Q: What is the target, and where does the binder sit?

A: It is a regulatory GntR family protein from Comamonadaceae, possibly just one domain of it. The site is mostly helical, with some loops, and the binder is a 63-residue miniprotein. All the structures and binding outcomes here are predicted, not measured.

Q: The target sequence is: MSDFFYRCAPEPCAPTTAPNLQPRALYEALADRVRERILAHELRPGEPISETALMHEYGVSRTPVRETLKLLHHEGLLTARPRRGMSVRILGTQEREEAMRLHRLLQTHASAHGVAFGAQPCQSLLGRILGMTELHLRLAYGPAFEGMLQKAQGQQGR

The starting binder is: EEEEEKEKSKFMKKLIESEGSVSELDKELKKALEKEIKKGVMKNFFAMRRFALKFIEKYEKKQ

This is the structural model for those sequences.
Amino acid sequence: MSDFFYRCAPEPCAPTTAPNLQPRALYEALADRVRERILAHELRPGEPISETALMHEYGVSRTPVRETLKLLHHEGLLTARPRRGMSVRILGTQEREEAMRLHRLLQTHASAHGVAFGAQPCQSLLGRILGMTELHLRLAYGPAFEGMLQKAQGQQGR
Amino acid sequence: EEEEEKEKSKFMKKLIESEGSVSELDKELKKALEKEIKKGVMKNFFAMRRFALKFIEKYEKKQ
């Protein structure tokens, strides 16, 4: 799983080391689990996210659930709907095409300069952008993403 | 309102706090993104990705 913000911070996977004495690790752990469900299409594109269901399922209060949803929203996995809370984001055709184009451009750039963005996750800006782009492609295609990646790699080699 | 803008700024700043550059394009894009974030027009990652895509396409034409 490419959790690039969590794993790509300049310090080893910790963007801030304890700024508020709050249980930041709890909402981050919850975010990891919900993200996995989103990428597996267990929570499907367009599906509304119930704060109460998450509180019950994971045995946590509303505060870490809300922080989790804010994080996933910033990552582009959720979208806010007026008066309806959050739901799993649906990437439109243009957004999918732009993500695939950017993916190809970054891989071509890496080949031309002898770098491998994926060898060390998220150390450079381009590497972080690639990681987020792949996250959104996984959101859009779910379990079929590996097939899309194999096709894209064949085209990249040119 | 001010808390929302502070949260967006923190998120965007973390994204561009990358260490090391893999190429001149990496450096140039970082400078361009920092400028756009300072203007307050970069609202989320999708806006950043669209900007990056257009920037890279333009950069590749110069090559």
């Amino acid at each position: 799983m490419s959790d690039f913000f969590y794993r790509c911070a300049p310090e080893p996977c910790a963007p801030t080391t304890a700024p508020n004495l709050q249980p930041r690790a709890l909402y981050e752990a919850l975010a990891d689990r919900v993200r996995e469900r989103i990428l597996a299409h267990e929570l499907r594109p367009g599906e509304p996210i119930s704060e109460t269901a998450l509180m019950h399922e994971y045995g946590v209060s509303r505060t870490p659930v809300r922080e989790t949803l804010k994080l996933l929203h910033h990552e582009g996995l959720l979208t806010a709907r007026p008066r309806r809370g959050m739901s799993v984001r649906i990437l439109g055709t243009q957004e999918r095409e732009e993500a695939m184009r950017l993916h190809r451009l970054l891989q071509t750039h890496a080949s031309a300069h002898g770098v491998a963005f994926g060898a060390q996750p998220c150390q450079s800006l381009l590497g972080r952008i690639l990681g987020m782009t792949e996250l959104h492609l996984r959101l859009a295609y779910g379990p079929a993403f590996e097939g899309m990646l194999q096709k894209a790699q064949g085209q990249q080699g040119r | 309102e001010e808390e929302e803008e502070k949260e967006k700024s923190k998120f965007m700043k973390k994204l561009i706090e990358s260490e090391g550059s893999v190429s001149e394009l990496d450096k140039e894009l970082k400078k361009a993104l920092e400028k756009e974030i300072k203007k307050g027009v970069m609202k989320n990652f999708f806006a950043m990705r669209r900007f990056a895509l257009k920037f890279i396409e333009k950069y590749e034409k110069k090559q």

Would you expect changing the binder's leucine 33 to histidine to loosen its hold?

A: Yes, the predicted hold loosens greatly. Leu33, in the second helix, packs against the target's Leu125, while with histidine no reliable complex emerges. A polar ring probably suits that greasy contact poorly. The starting design remains the parent, the best so far, on which each variant is built.

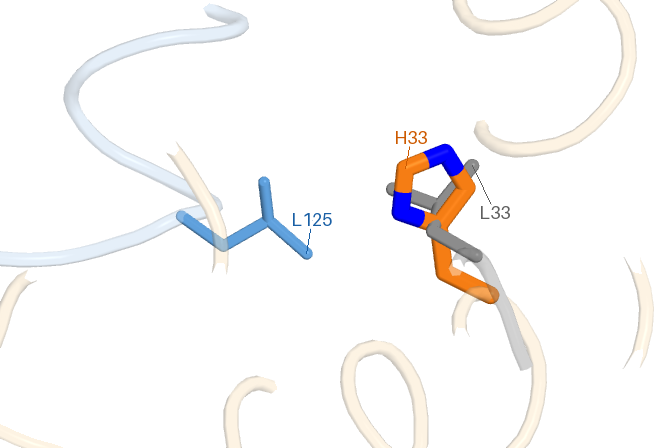
Leucine 33 to histidine near target Leu125, with the old side chain gray, the new one orange and target residues blue. The close-ups each come from a single predicted structure, whose polar contacts are dashed; the text counts only contacts that most of the models share.

Q: True or false: with leucine 15 to phenylalanine and glycine 20 to lysine, predicted binding is weaker than the parent's.

A: False; it is predicted to be tighter. In the first helix, Phe15 keeps a hydrogen bond from its backbone to the target's Arg128 and trades contact with Phe5 for packing on Arg128, Ile129 and Met132. In the following loop, Gly20 only grazes target Ser124, whereas Lys20 makes a backbone-to-backbone hydrogen bond with Gln123. Either substitution could help, and both carry forward in the new parent.

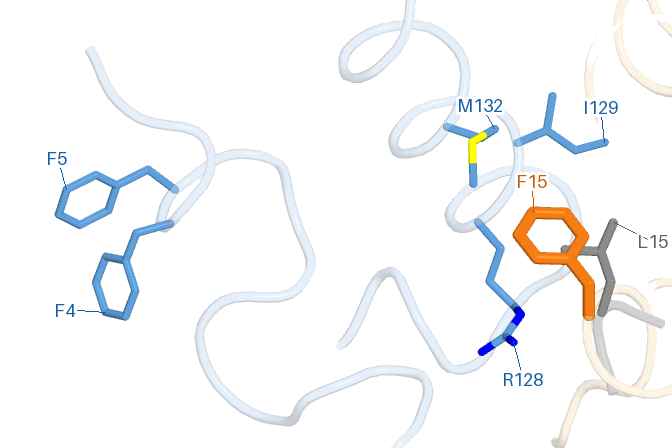
Leucine 15 to phenylalanine, with target Phe5, Arg128, Ile129 and Met132.

Q: Do phenylalanine 11 to tyrosine and arginine 50 to lysine undermine what the parent does well?

A: No, the variant keeps pace in the predictions. Tyr11, in the first helix, still rests on the target's Leu71 and His74. Lys50, in the third, keeps the positive charge and the salt bridge to target Glu98. The parent stays.

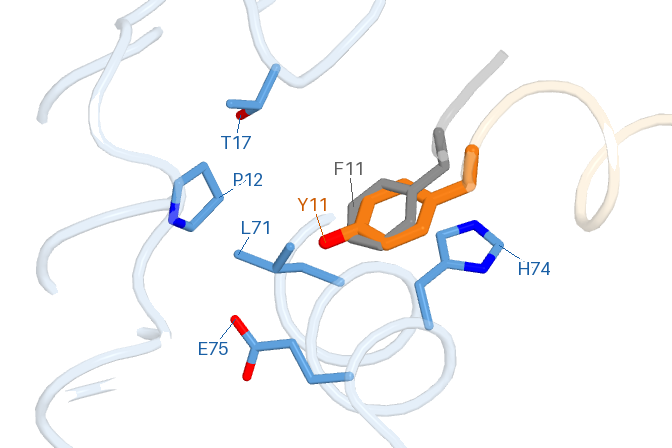
Phenylalanine 11 to tyrosine, with target Leu71, His74 and Glu75.

Q: With arginine 49 to proline and arginine 50 to glutamine, is binding tightened or loosened?

A: Greatly loosened, by the look of the prediction. The parent's Arg49 hydrogen-bonds to the target's His136 and Glu95 backbone, and packs on Ala99, Leu102 and Thr133. The variant has no dependable pose. Proline may disrupt the third helix, and glutamine cannot form the Glu98 salt bridge, but their effects cannot be separated.

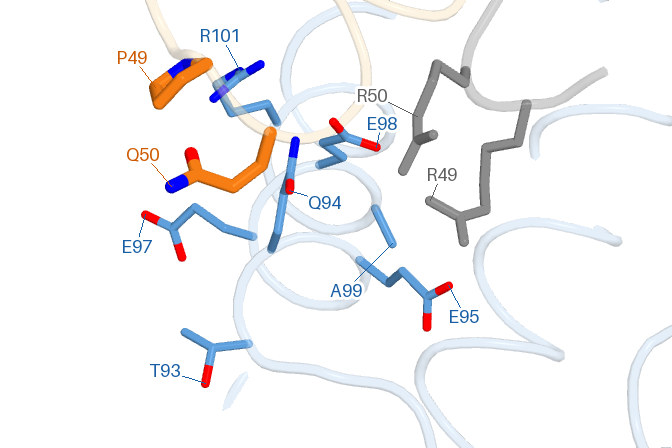
Arginine 49 to proline and arginine 50 to glutamine, laid onto the parent's pose near target Glu95, Glu98 and Ala99.

Q: What does serine 23 to aspartate do to affinity?

A: It sharply lowers predicted affinity. Ser23, in the loop, hydrogen-bonds to the target's His109, while Asp23 finds no steady partner. The binder shifts, and its Phe15 loses contact with target Arg128. This spot seems to suit a small neutral hydroxyl better than a charge.

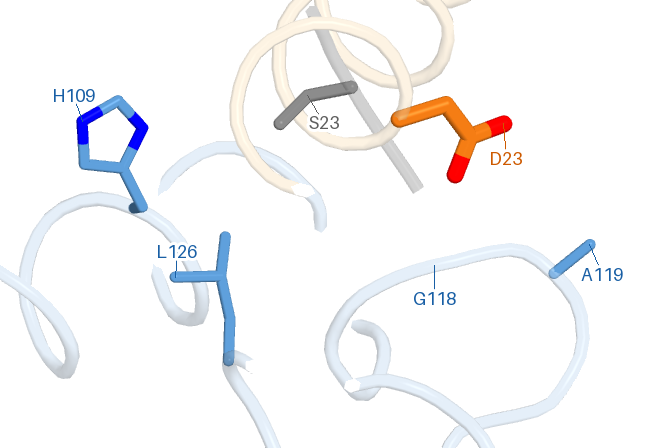
Serine 23 to aspartate, with target His109 and Leu126.

Q: Would you expect phenylalanine 11 to methionine and leucine 29 to phenylalanine to loosen the hold?

A: Yes, the modelled hold loosens. Met11 keeps the target's His74 but loses Leu71. Phe29, in the second helix, reaches beyond target Leu125 to Leu126 and Ile129, while the binder's Val22 loses Leu126. The ring may crowd this patch, though either substitution could be responsible.

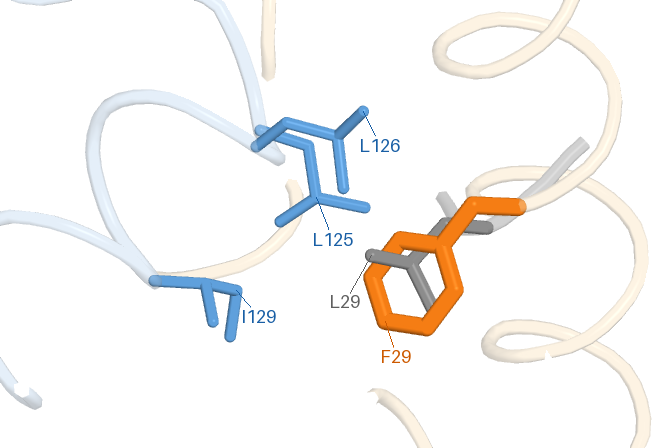
Leucine 29 to phenylalanine, with target Leu125, Leu126 and Ile129.

Q: True or false: with aspartate 26 to leucine and arginine 49 to threonine, predicted binding is weaker than the parent's.

A: True, it is predicted to be far weaker, with no convincing pose. Asp26, in the second helix, hydrogen-bonds to the backbone of the target's Leu125 and Leu126, which a leucine side chain cannot do. Threonine also lacks arginine's reach and is less at home in a helix, so both may contribute.

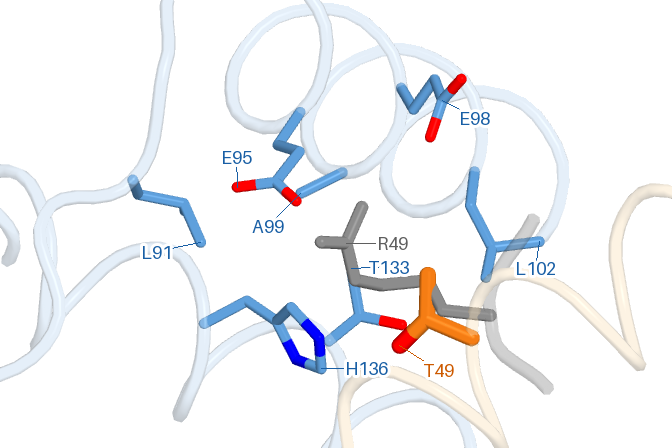
Arginine 49 to threonine, with target Glu95, Leu102, Thr133 and His136.

Q: Do phenylalanine 15 to methionine and leucine 53 to valine undermine the parent's strengths?

A: No, computed binding keeps pace. Met15 retains the target's Arg128 and Met132 but drops Ile129. Val53, in the third helix, retains target Arg101 and Leu102 but drops Glu98. These nonpolar replacements apparently cover enough of the same surface. Neither is kept.

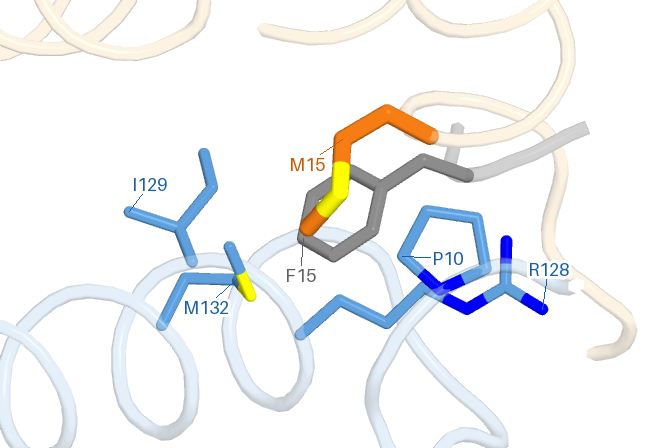
Phenylalanine 15 to methionine, with target Arg128, Ile129 and Met132.

Q: With serine 18 to leucine and arginine 49 to tyrosine, is binding tightened or loosened?

A: Loosened, according to the prediction. Tyr49 packs broadly and hydrogen-bonds to the target's Met132, Thr133 and His136. But Leu18 loses serine's contact with target Ser124, and its loop neighbours suffer: Glu19 loses its backbone bond to Gln123, and Val22 leaves Val115 and Leu126. Damage to the loop may outweigh anything tyrosine adds.

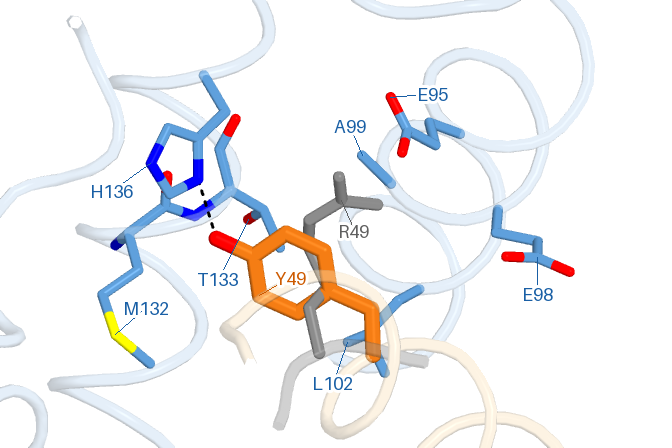
Arginine 49 to tyrosine, with target Leu102, Met132, Thr133 and His136.

Q: What do phenylalanine 11 to isoleucine and isoleucine 56 to valine do to affinity?

A: Nothing meaningful; predicted affinity holds steady. Ile11 touches the target's His74 without Leu71, and Val56, in the third helix, still meets target Leu105. Both positions seem to tolerate less bulk, and the parent stands.

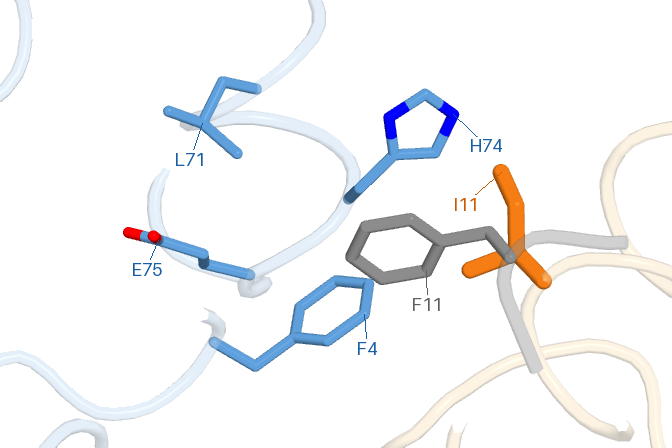
Phenylalanine 11 to isoleucine, with target Leu71 and His74.

Q: Would you expect aspartate 26 to tyrosine to loosen the hold?

A: Yes, the predicted hold loosens drastically, leaving no trustworthy pose. This substitution comes alone, so it isolates position 26. A bulky ring probably cannot replace the compact carboxylate that bonds to the target's backbone at Leu125 and Leu126, which fits the leucine result too.

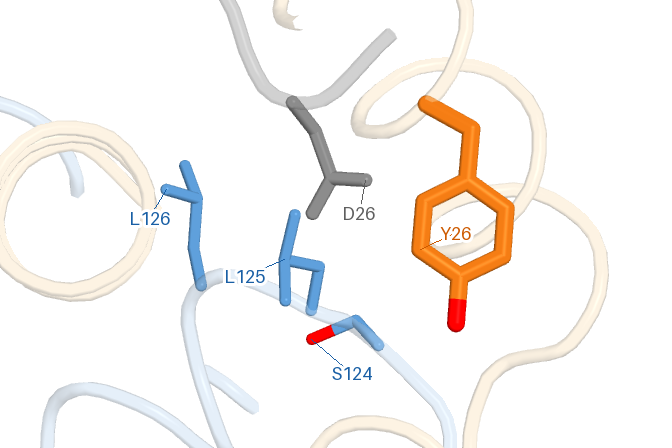
Aspartate 26 to tyrosine, laid onto the parent's pose beside target Ser124, Leu125 and Leu126.

Q: True or false: with phenylalanine 11 to asparagine and leucine 33 to isoleucine, predicted binding is weaker than the parent's.

A: False; predicted binding is roughly equal, and the parent stays. Even polar Asn11 rests on the target's His74, though it loses Leu71. Ile33 only brushes target Leu125 and Ile129. Given the histidine result, being nonpolar may matter more at 33 than close packing does.

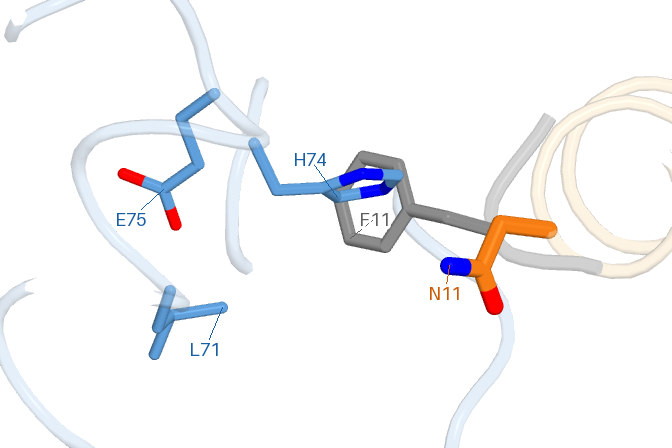
Phenylalanine 11 to asparagine, with target Leu71, His74 and Glu75.

Q: Do glutamate 7 to glutamine and phenylalanine 15 to tyrosine undermine the parent's strengths?

A: Yes, they weaken predicted binding. Neutral Gln7, in the first helix, loses the salt bridge to the target's Lys70. Tyr15 stays on target Arg128 but leaves Ile129 and Met132 for Ala9, perhaps because its hydroxyl suits that nonpolar patch poorly. Either loss could explain the result.

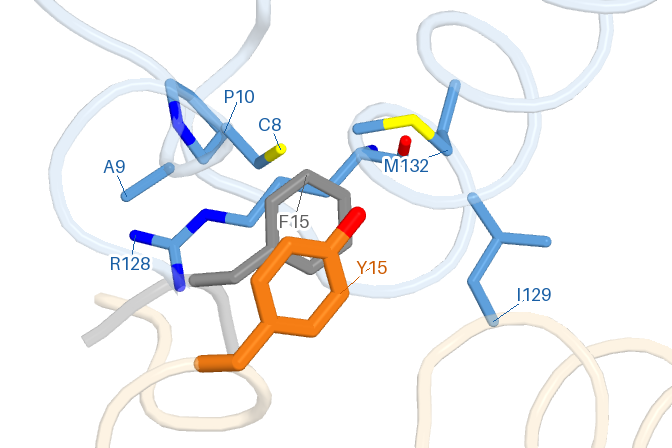
Phenylalanine 15 to tyrosine, with target Ala9, Arg128, Ile129 and Met132.

Q: With leucine 29 to isoleucine, is binding tightened or loosened?

A: Seemingly neither, in the prediction. Where leucine packs on the target's Leu125, Ile29 only skims Leu125, Leu126 and Ile129. Nearby contacts thin out while the third helix gains some, so a similarly sized aliphatic residue appears adequate. The parent is unchanged.

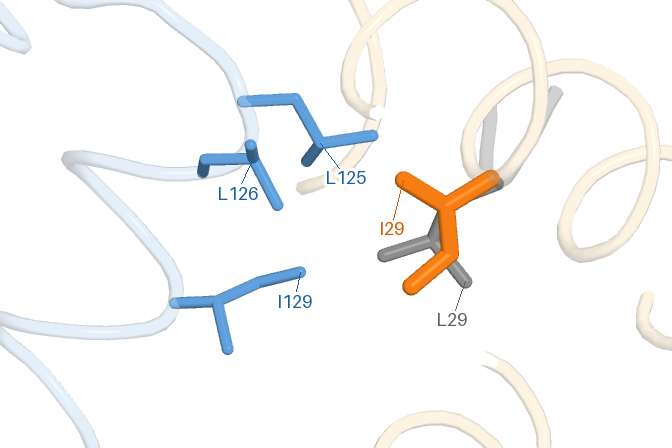
Leucine 29 to isoleucine, with target Leu125, Leu126 and Ile129.

Q: What do methionine 48 to leucine and arginine 49 to leucine do to affinity?

A: They raise predicted affinity, and this variant becomes the parent. Position 48 has no steady target contact before or after. Leu49 gives up arginine's hydrogen bonds and, of its packing partners, keeps only the target's Leu102. A helix-friendly nonpolar residue may avoid the cost of burying a charge, but the contacts alone don't explain the gain, and Leu48 could contribute.

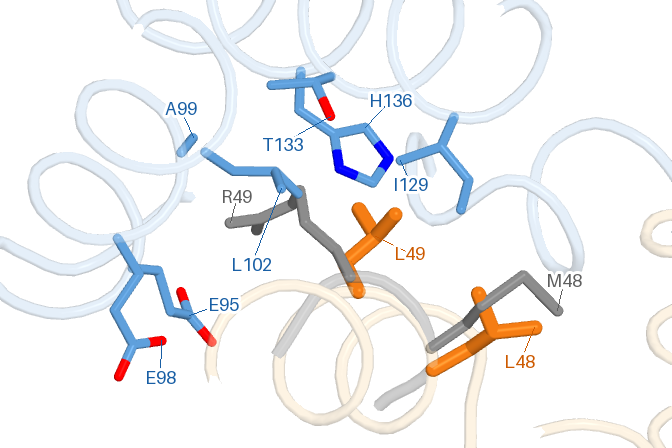
Arginine 49 to leucine and methionine 48 to leucine, with target Ala99, Leu102, Thr133 and His136.

Q: Would you expect phenylalanine 15 to histidine and isoleucine 16 to valine to loosen the hold?

A: Yes, the modelled hold loosens greatly. The parent's Phe15 covers the target's Arg128, Ile129 and Met132, and Ile16 packs on Leu125. Neither replacement keeps a steady contact, and the binder shifts. Added polarity and shorter reach probably unseat the first helix.

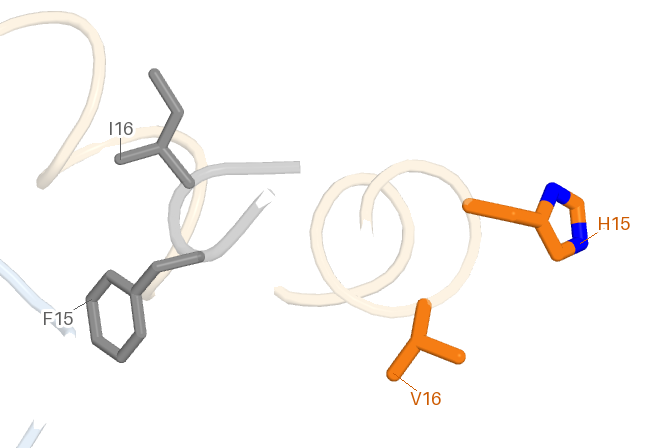
Phenylalanine 15 to histidine and isoleucine 16 to valine, with the old binder laid onto the new pose and no target residue close enough to draw.

Q: True or false: with phenylalanine 45 to methionine, predicted binding is weaker than the parent's.

A: False; it is predicted to be tighter. In the third helix, Phe45 packs on the target's Met132 and His136, whereas Met45 lies against Glu75 and Met132. The binder's Phe11 also regains target Leu71, and its Phe46 picks up Glu95. A flexible chain may fit here better than a rigid ring. The substitution is kept.

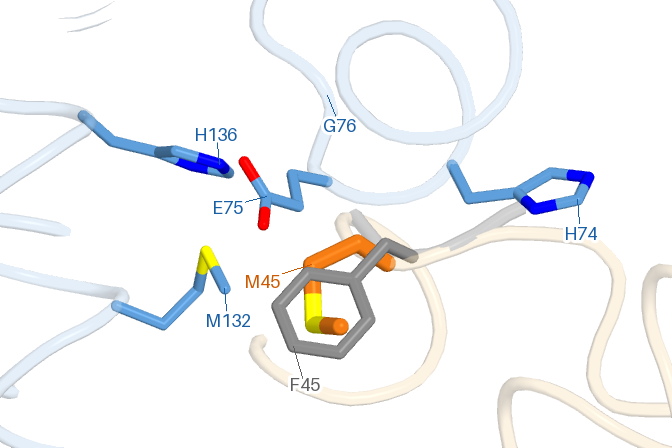
Phenylalanine 45 to methionine, with target Glu75, Met132 and His136.

Q: Which design comes out best overall?

A: That last variant, predicted to bind far better than the start, with a confidently modelled interface. It carries Phe15, Lys20, Met45, Leu48 and Leu49.

Its sequence is: EEEEEKEKSKFMKKFIESEKSVSELDKELKKALEKEIKKGVMKNMFALLRFALKFIEKYEKKQ

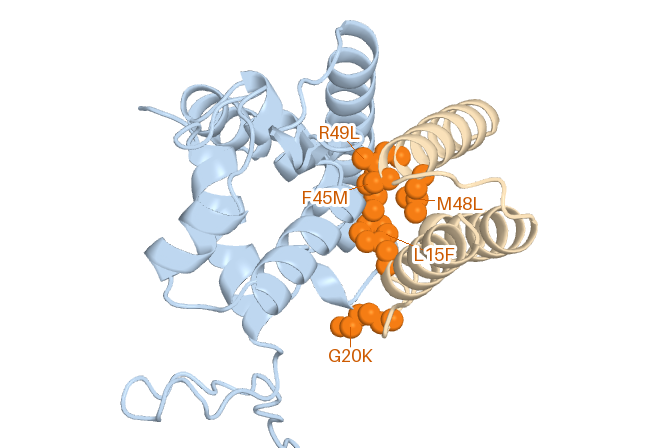
The final complex, with the target pale blue, the binder pale orange and side chains that differ from the start as orange spheres.

Q: What does this target want from a binder?

A: The predictions favor a polar anchor surrounded by nonpolar packing. The anchor is the binder's Ser23 on target His109 and Asp26 on the backbone at Leu126, helped by loop residues 19 and 20 bonding to Gln123. Around it, they favor phenylalanine or methionine at 15 against target Arg128 and Met132, and aliphatic residues at 16, 29 and 33 near Leu125.

On the third helix, they favor methionine at 45 and leucine at 49, the latter seen only alongside Leu48. Aliphatic residues at 53 and 56 cover target Leu102 and Leu105, and Phe46 packs on Leu91 and His136. The binder's Glu7, Arg50 and Glu57 pair with target Lys70, Glu98 and Arg101, while position 11 is permissive.

The predictions argue against aspartate at 23, tyrosine at 26 and histidine at 33. Less certainly, because these come paired with other substitutions, they disfavor polar rings at 15, leucine at 18 or 26, phenylalanine at 29, and proline or threonine at 49.